The starting design was an 85-residue minibinder against the sulfur relay protein TusB/DsrH from Simiduia. All structures and binding changes described here are a computer model's predictions, not laboratory observations.

Target sequence: MNALHLLNRTREHPAFSQCLRTAPGNTLLLLADAVYELQDANSPLWRLAGTRLLALEPDILARGVAPANAVESLSYDDFVLLTTQHRPIVSWY

Starting binder: MKEELKELLEEIEENFENNAEEFAKLLATIGLERFKNVYTKAIKTRVKELEEDDADEEDIEEFWDIYQDKFNEYAKKILEERKKQ

Modelled complex:
């Protein structure tokens, strides 16, 4: 199974770059304030090779985020399902 | 019980043990009943995929009995740890 990476930080936080170094080849789910990165068409998130980029829809809606490019969004139920499909799950908070 | 079902139970245990913090956050956000329903639905799909080989019905019943007990144990443990925070 591929790893699931959870990221709740934007580029100003060291966890952001640390997460991006390990995300290629895995699944990355953006949570909380990390979804603000999606507004920037120049975000490094858009250039991650071989990464399934996901964002939590409730967090996008709560923040009024308009993604600059198409991104797969998940409900809370989808998030629960995702946890059953990946090993390990690594949090970058 | 069929080996694949035993392995699935071990996978579920490992998933809860290794991801307790994330599951605690989900439980706090959507509640135990919704979390359990969605998680169990996903496991039902996994079990159905294993049944394609004509699995013994008694093995499937045993799996679900064990699953319910273990799920309740894991949920209790996570909720108790959250109260300490």
């Amino acid at each position: 199974m591929n790893a699931l990476h959870l990221l709740n930080r934007t580029r100003e936080h060291p966890a952001f770059s640390q997460c991006l170094r390990t995300a290629p080849g895995n699944t990355l789910l953006l949570l909380a304030d990390a979804v603000y990165e999606l507004q920037d068409a120049n975000s490094p998130l858009w250039r991650l090779a071989g990464t399934r980029l996901l964002a939590l829809e409730p967090d996008i809606l709560a923040r009024g985020v308009a993604p600059a490019n198409a991104v797969e969004s998940l409900s809370y139920d989808d998030f629960v399902l995702l946890t059953t499909q990946h090993r390990p799950i690594v949090s970058w908070y | 019980m069929k080996e694949e079902l035993k392995e699935l139970l071990e996978e579920i245990e490992e998933n809860f043990e290794n991801n307790a913090e994330e599951f605690a956050k989900l439980l706090a956000t959507i509640g135990l009943e919704r979390f359990k329903n969605v998680y169990t639905k996903a496991i039902k799909t996994r079990v159905k995929e294993l049944e394609e080989d004509d699995a013994d019905e008694e093995d499937i019943e045993e799996f679900w009995d064990i699953y319910q007990d273990k799920f309740n144990e894991y949920a209790k443990k996570i909720l108790e740890e959250r109260k300490k925070q």

The binder lay against the target with its first two helices. From the first, Phe23, Leu26, Thr29 and Ile30 covered a target helix bearing Tyr76, Phe79, Val80 and Thr83. From the second, Phe35, Val38 and Tyr39 gathered around the target's Val80, and Tyr39 and Ala42 met its Thr84. Salt bridges joined binder Glu14 to target Arg87 and binder Arg34 to target Asp77. Binder Asn15 hydrogen-bonded to the backbone of Thr83, and binder Asn19 rested on the target's Ile89.

Each round made substitutions in the parent sequence, meaning the best binder up to that point, and was judged against it.

## Round 1: positions 26 and 46

Leu26 to Val together with Arg46 to Tyr ranked lower than the parent. In the first helix, Leu26 had reached the target's Phe79 and Val80, whereas the shorter valine reached only Phe79. In the second, Arg46 had grazed target Met1 and Thr84, and tyrosine found no lasting partner. Binder Asn15 also lost its hydrogen bond. Thinner hydrophobic packing is a plausible cause, but neither substitution was tested alone.

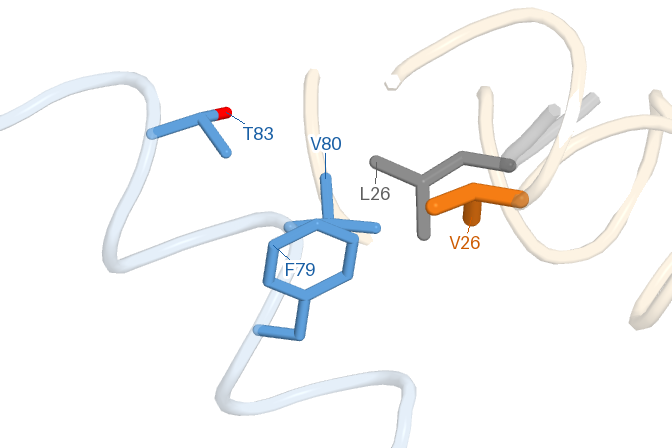
Leu26 to Val near Phe79, Val80 and Thr83, with the old side chain in gray, the new one in orange and target residues in blue. Here and below, any dashes link polar atoms that lie close in one sampled model; only those that persist from model to model count as bonds in the text.

## Round 2: positions 34 and 42

With Arg34 to Leu and Ala42 to Val, the binder was predicted to bind far worse. The model could no longer place it reliably on the target. Leucine cannot replace arginine's salt bridge to target Asp77, and branched valine may have crowded target Thr84, where alanine had fitted. Either could have been responsible.

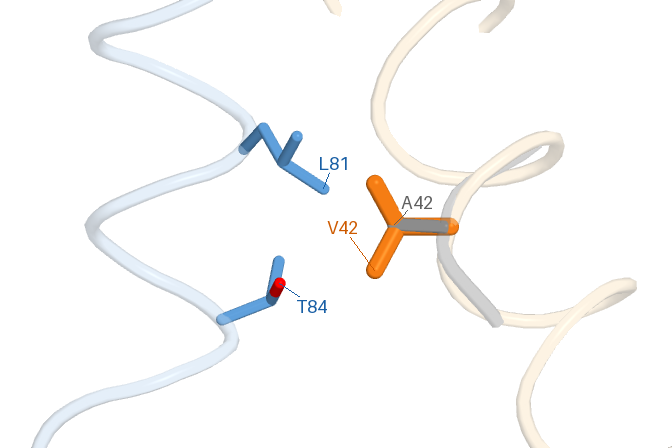
Ala42 to Val beside target Leu81 and Thr84, with the variant laid onto the earlier design's pose.

## Round 3: positions 38 and 42

Val38 to Leu, paired with Ala42 to His, had a strongly negative predicted effect. No dependable binding arrangement emerged. Val38 had sat against target Asp77 and Val80, and Ala42 against Thr84. Both replacements added bulk to the same face of the second helix, which suggests that this face had little room to spare.

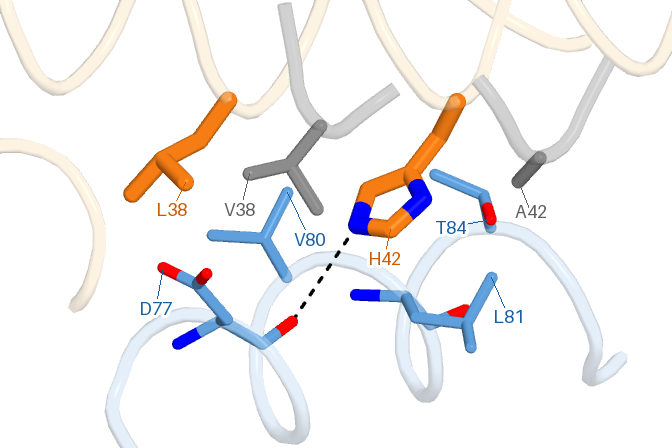
Val38 to Leu and Ala42 to His near target Asp77, Val80, Leu81 and Thr84.

## Round 4: position 23

Phe23 to His ranked higher and became the parent sequence. Phenylalanine had simply leaned on the target's Thr83. Histidine kept that contact and added a hydrogen bond to the same residue. Threonine offers both a methyl and a hydroxyl group, so a ring with polar nitrogens is a reasonable partner for it.

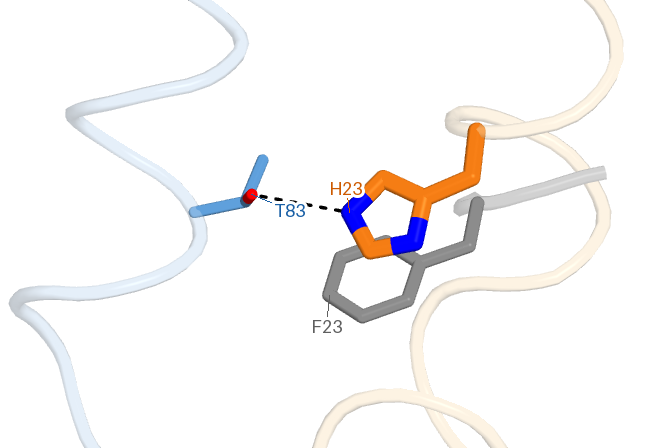
Phe23 to His beside target Thr83.

## Round 5: position 38

Changing Val38 to Met gave a binder that ranked far lower. Valine's contacts with target Asp77 and Val80 gave way to an uncertain placement of the whole binder. Methionine is also hydrophobic, so its length or shape was the likelier problem. This single substitution supported the idea that position 38 needed a compact side chain.

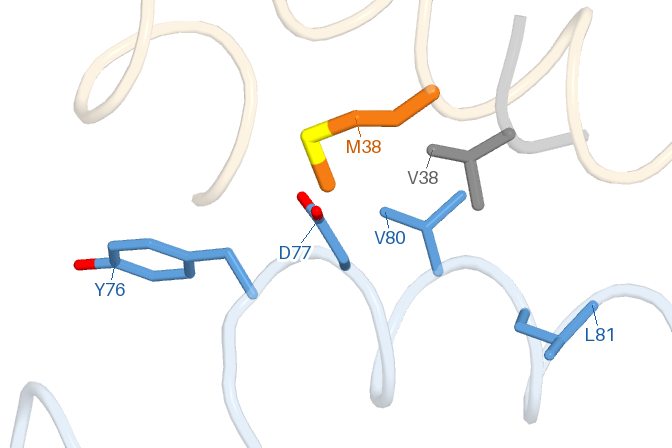
Val38 to Met near target Tyr76, Asp77, Val80 and Leu81.

## Round 6: position 22

Glu22 to Arg was predicted to bind far better and was carried forward. From the first helix, glutamate had touched target Leu6, Phe79 and Tyr93 and hydrogen-bonded to Tyr93. Arginine lay against the strand residues Leu6 and Ile89 and hydrogen-bonded to Ser91, while binder Arg34 settled against target Asp77. Arginine probably suited this mixed surface because its long chain can cover hydrophobic residues while its tip reaches polar groups beyond them.

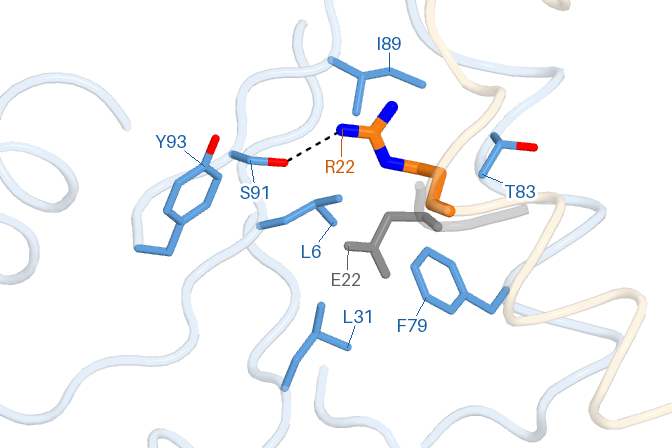
Glu22 to Arg among target residues including Leu6, Phe79, Ile89, Ser91 and Tyr93.

## Round 7: position 28

For Ala28 to Ile, the predicted effect was strongly negative. Neither side chain made a persistent contact with the target from this spot in the first helix, although binder Val38 lost touch with target Leu81. The contacts do not explain so large a drop. The bulkier residue may have disturbed the binder's own packing.

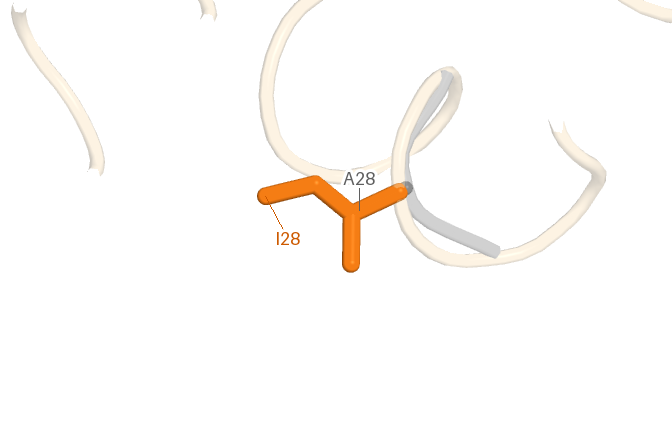
Ala28 to Ile, with no target residue close enough to be drawn.

## Round 8: position 42

Ala42 to Gly ranked higher, and the parent sequence took it up. Alanine had rested on target Thr84, whereas glycine made a backbone hydrogen bond to target Gln85. New contacts also appeared between binder Glu11 and target Arg87, binder Ile43 and target Thr84, and binder Arg46 and target Met1. Glycine usually costs a helix some stability, but removing the methyl group here seems to have let the second helix approach more closely.

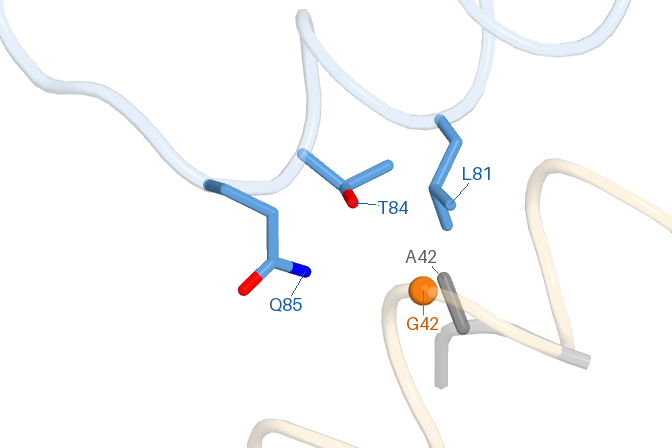
Ala42 to Gly near target Leu81, Thr84 and Gln85.

## Round 9: position 23

The binder carrying His23 to Ser was predicted to bind worse. Histidine's hydrogen bond to target Thr83 disappeared, and serine kept no regular contact with the target. A new contact between binder Arg22 and target Phe79 did not make up the difference. Serine can form hydrogen bonds, but it was probably too short to do so here.

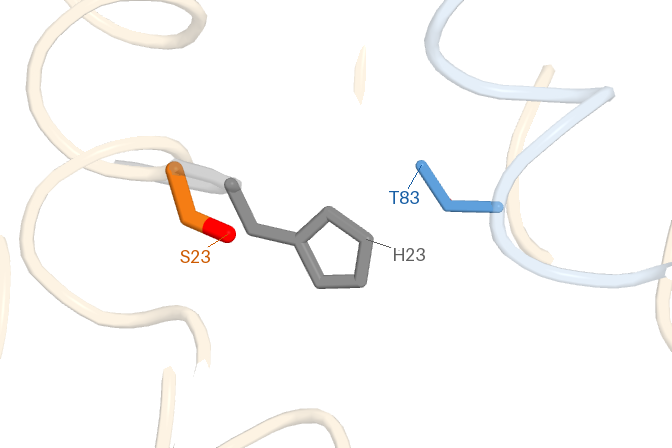
His23 to Ser beside target Thr83.

## Round 10: positions 42 and 46

Gly42 to Ala combined with Arg46 to Tyr ranked far lower. Alanine again met target Thr84, at the cost of the backbone hydrogen bond to Gln85. Arg46 had touched target Met1 and bonded to the backbone of Thr84, while tyrosine contacted and hydrogen-bonded to Thr84 alone. Binder Ile43 lost its hold on that threonine. Undoing round 8 likely contributed, though tyrosine's share could not be separated.

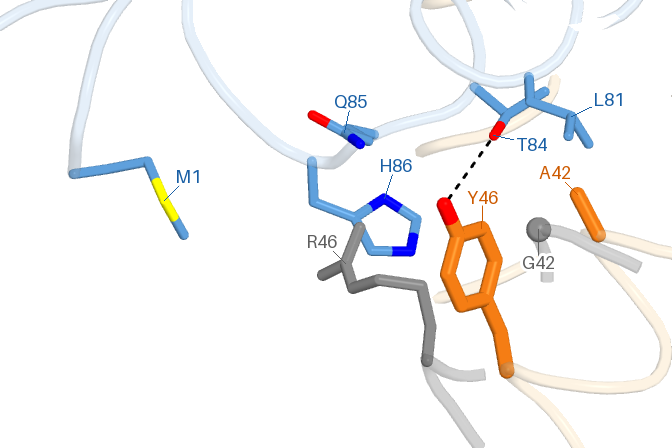
Gly42 to Ala and Arg46 to Tyr near target Met1, Leu81, Thr84, Gln85 and His86.

## Round 11: positions 23 and 45

His23 to Phe along with Thr45 to Glu had a positive predicted effect, and both entered the parent sequence. Phenylalanine traded the hydrogen bond to target Thr83 for nonpolar contact. In the second helix, Glu45 only brushed target Gln85, as threonine had. Binder Arg22 gained hydrogen bonds to target Asn8 and the backbone of Leu6, and binder Asn19 regained target Ile89, while binder Leu26 lost contact with target Tyr76.

Histidine had outranked phenylalanine in round 4, so either the preference depended on the surrounding sequence or Glu45 supplied the gain. The paired change could not settle which.

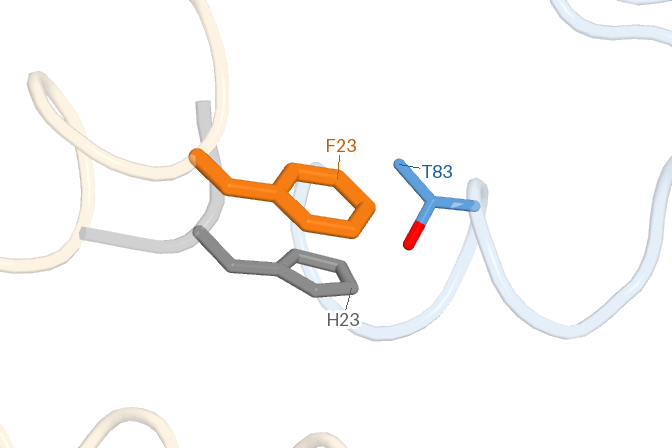
His23 to Phe beside target Thr83.

## Round 12: position 19

Asn19 to Gln left the ranking about level, and the parent was kept. The longer amide retained contact with target Ile89 and added hydrogen bonds to its backbone and to Ser91. Binder Asn15 also reached Ile89, and binder Arg22 reached target Leu31. These additions brought no clear benefit, perhaps because exposed polar groups give up bonds to water in order to bond with each other.

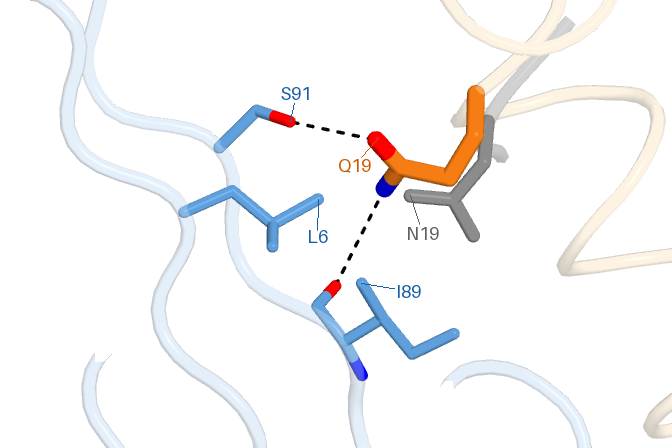
Asn19 to Gln near target Leu6, Ile89 and Ser91.

## Round 13: position 35

Phe35 to Arg was predicted to bind much worse. Arginine still touched target Val80 from the second helix, but the first helix lost contacts: Asn19 left target Ile89, and Arg22 lost its hydrogen bonds to target Tyr93 and the backbone of Leu6. Placing a charge in this hydrophobic cluster may have shifted how the helices sat.

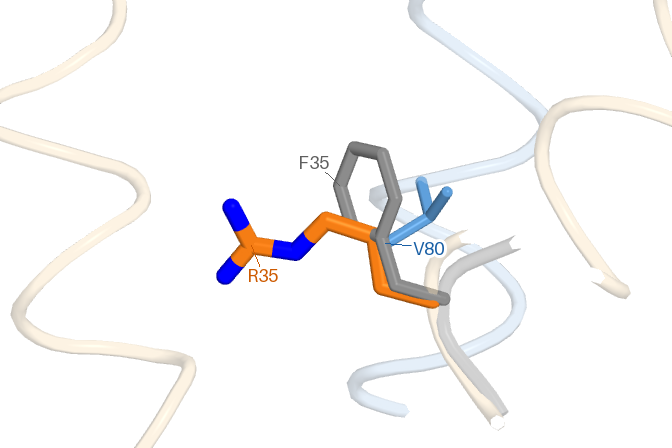
Phe35 to Arg beside target Val80.

## Round 14: position 42

Gly42 to Tyr ranked far below the parent. Glycine had made a backbone hydrogen bond to target Gln85, and with tyrosine the model found no trustworthy arrangement of the complex. A large ring probably could not fit where even alanine had done less well than glycine.

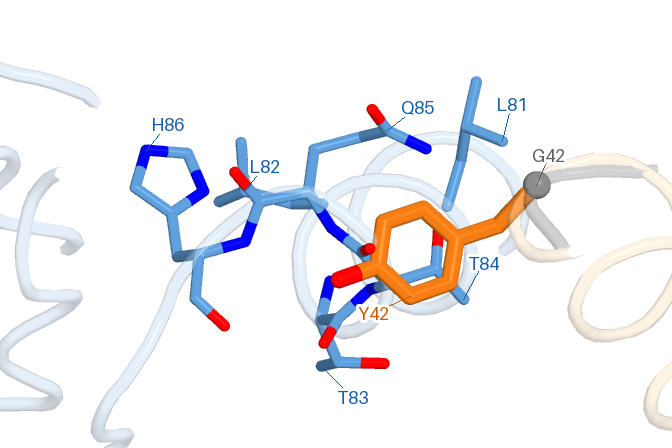
Gly42 to Tyr near target Leu81 through His86, with the variant laid onto the earlier design's pose.

## Round 15: positions 11 and 22

The predicted effect of Glu11 to Leu with Arg22 to Met was negative. Leu11, in the first helix, touched target Met1 and Arg87 but could not keep glutamate's salt bridge, although binder Glu10 formed one with Arg87 instead. Met22 covered target Leu6, Phe79 and Ile89 but gave up arginine's hydrogen bonds to Asn8, Ser91, Tyr93 and the Leu6 backbone.

Binder Asn15 gained contacts with target His86 and Ile89, while Gly42 and Arg46 lost their hydrogen bonds. Hydrophobic contact apparently did not replace the polar network, though the cost cannot be assigned to one substitution.

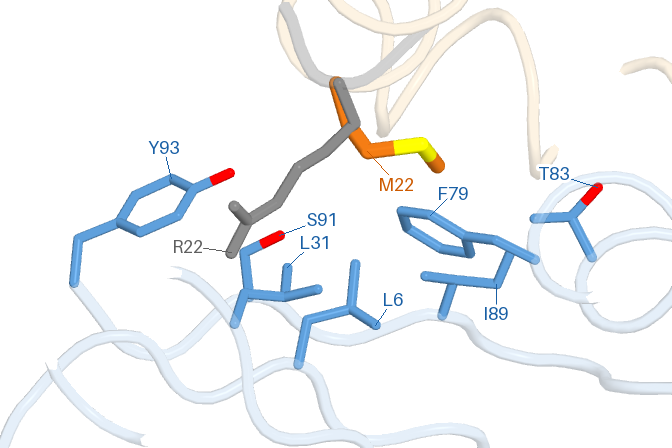
Arg22 to Met among target residues including Leu6, Phe79, Ile89, Ser91 and Tyr93.

## Round 16: position 15

Asn15 to Gln made essentially no difference to predicted binding and was not retained. Asparagine had only skimmed target Thr83 and Ile89. Glutamine settled against Ile89 and hydrogen-bonded to the backbones of Thr83 and His86. As in round 12, a longer amide in the first helix made more contacts without ranking higher.

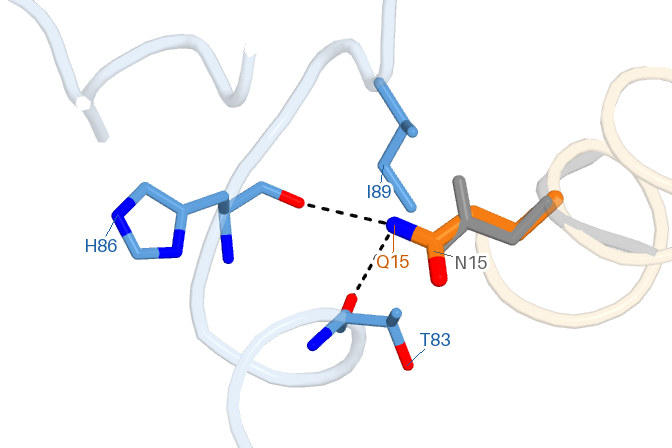
Asn15 to Gln near target Thr83, His86 and Ile89.

## Round 17: position 23

Phe23 to Gln ranked lower. Glutamine made only glancing contact with target Thr83, which the ring had covered. Binder Arg22 exchanged its hydrogen bonds to target Asn8 and the Leu6 backbone for contact with Phe79 and Ile89. Binder Asn19 left Ile89, while binder Arg34 moved against target Asp77. Together with the serine result, this suggested that ring shape mattered more at position 23 than polarity alone.

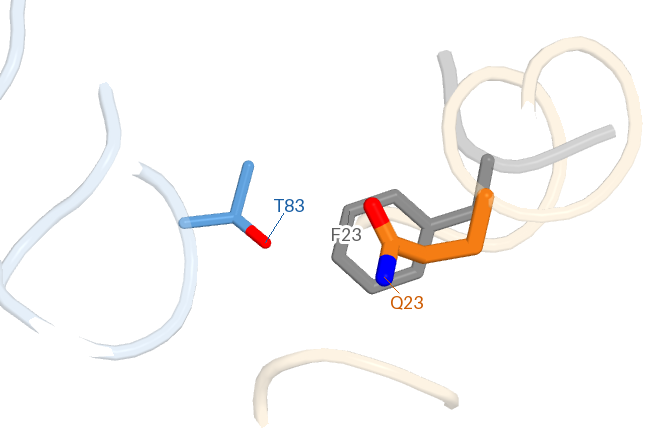
Phe23 to Gln beside target Thr83.

## The resulting design

The best binder came from round 11. It differed from the start by Glu22 to Arg, Ala42 to Gly and Thr45 to Glu, ranked far higher, and had a confidently predicted interface.

Final binder: MKEELKELLEEIEENFENNAERFAKLLATIGLERFKNVYTKGIKERVKELEEDDADEEDIEEFWDIYQDKFNEYAKKILEERKKQ

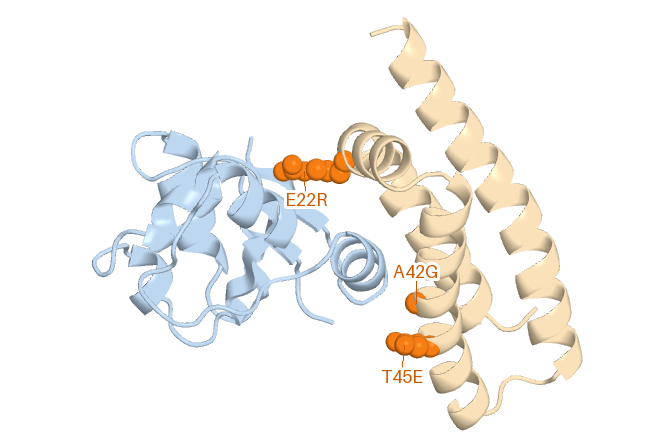
The whole final complex, with the target in pale blue, the binder in pale orange and the side chains that differ from the start as orange spheres.

The predictions favored a hydrophobic center, with binder Leu26, Ile30, Phe35, Val38 and Tyr39 covering the target helix around Tyr76, Phe79 and Val80. Beside it, they favored a ring at position 23, phenylalanine or histidine, against target Thr83. Arg22 gave the largest single gain, and in the final model it lay across target Leu6 and bonded to Asn8, Ser91 and Tyr93. The second helix did best with compact valine at 38 and glycine at 42, close to target Thr84 and Gln85. Binder Glu11, Arg34 and Arg46 supplied polar links to target Arg87, Asp77 and Thr84, respectively, though none was tested alone.

The predictions disfavored added bulk at 38 or 42, arginine at 35, serine or glutamine at 23, and isoleucine at 28, even though that position made no lasting target contact. Extra hydrogen bonds from glutamine at 15 or 19 offered no predicted advantage.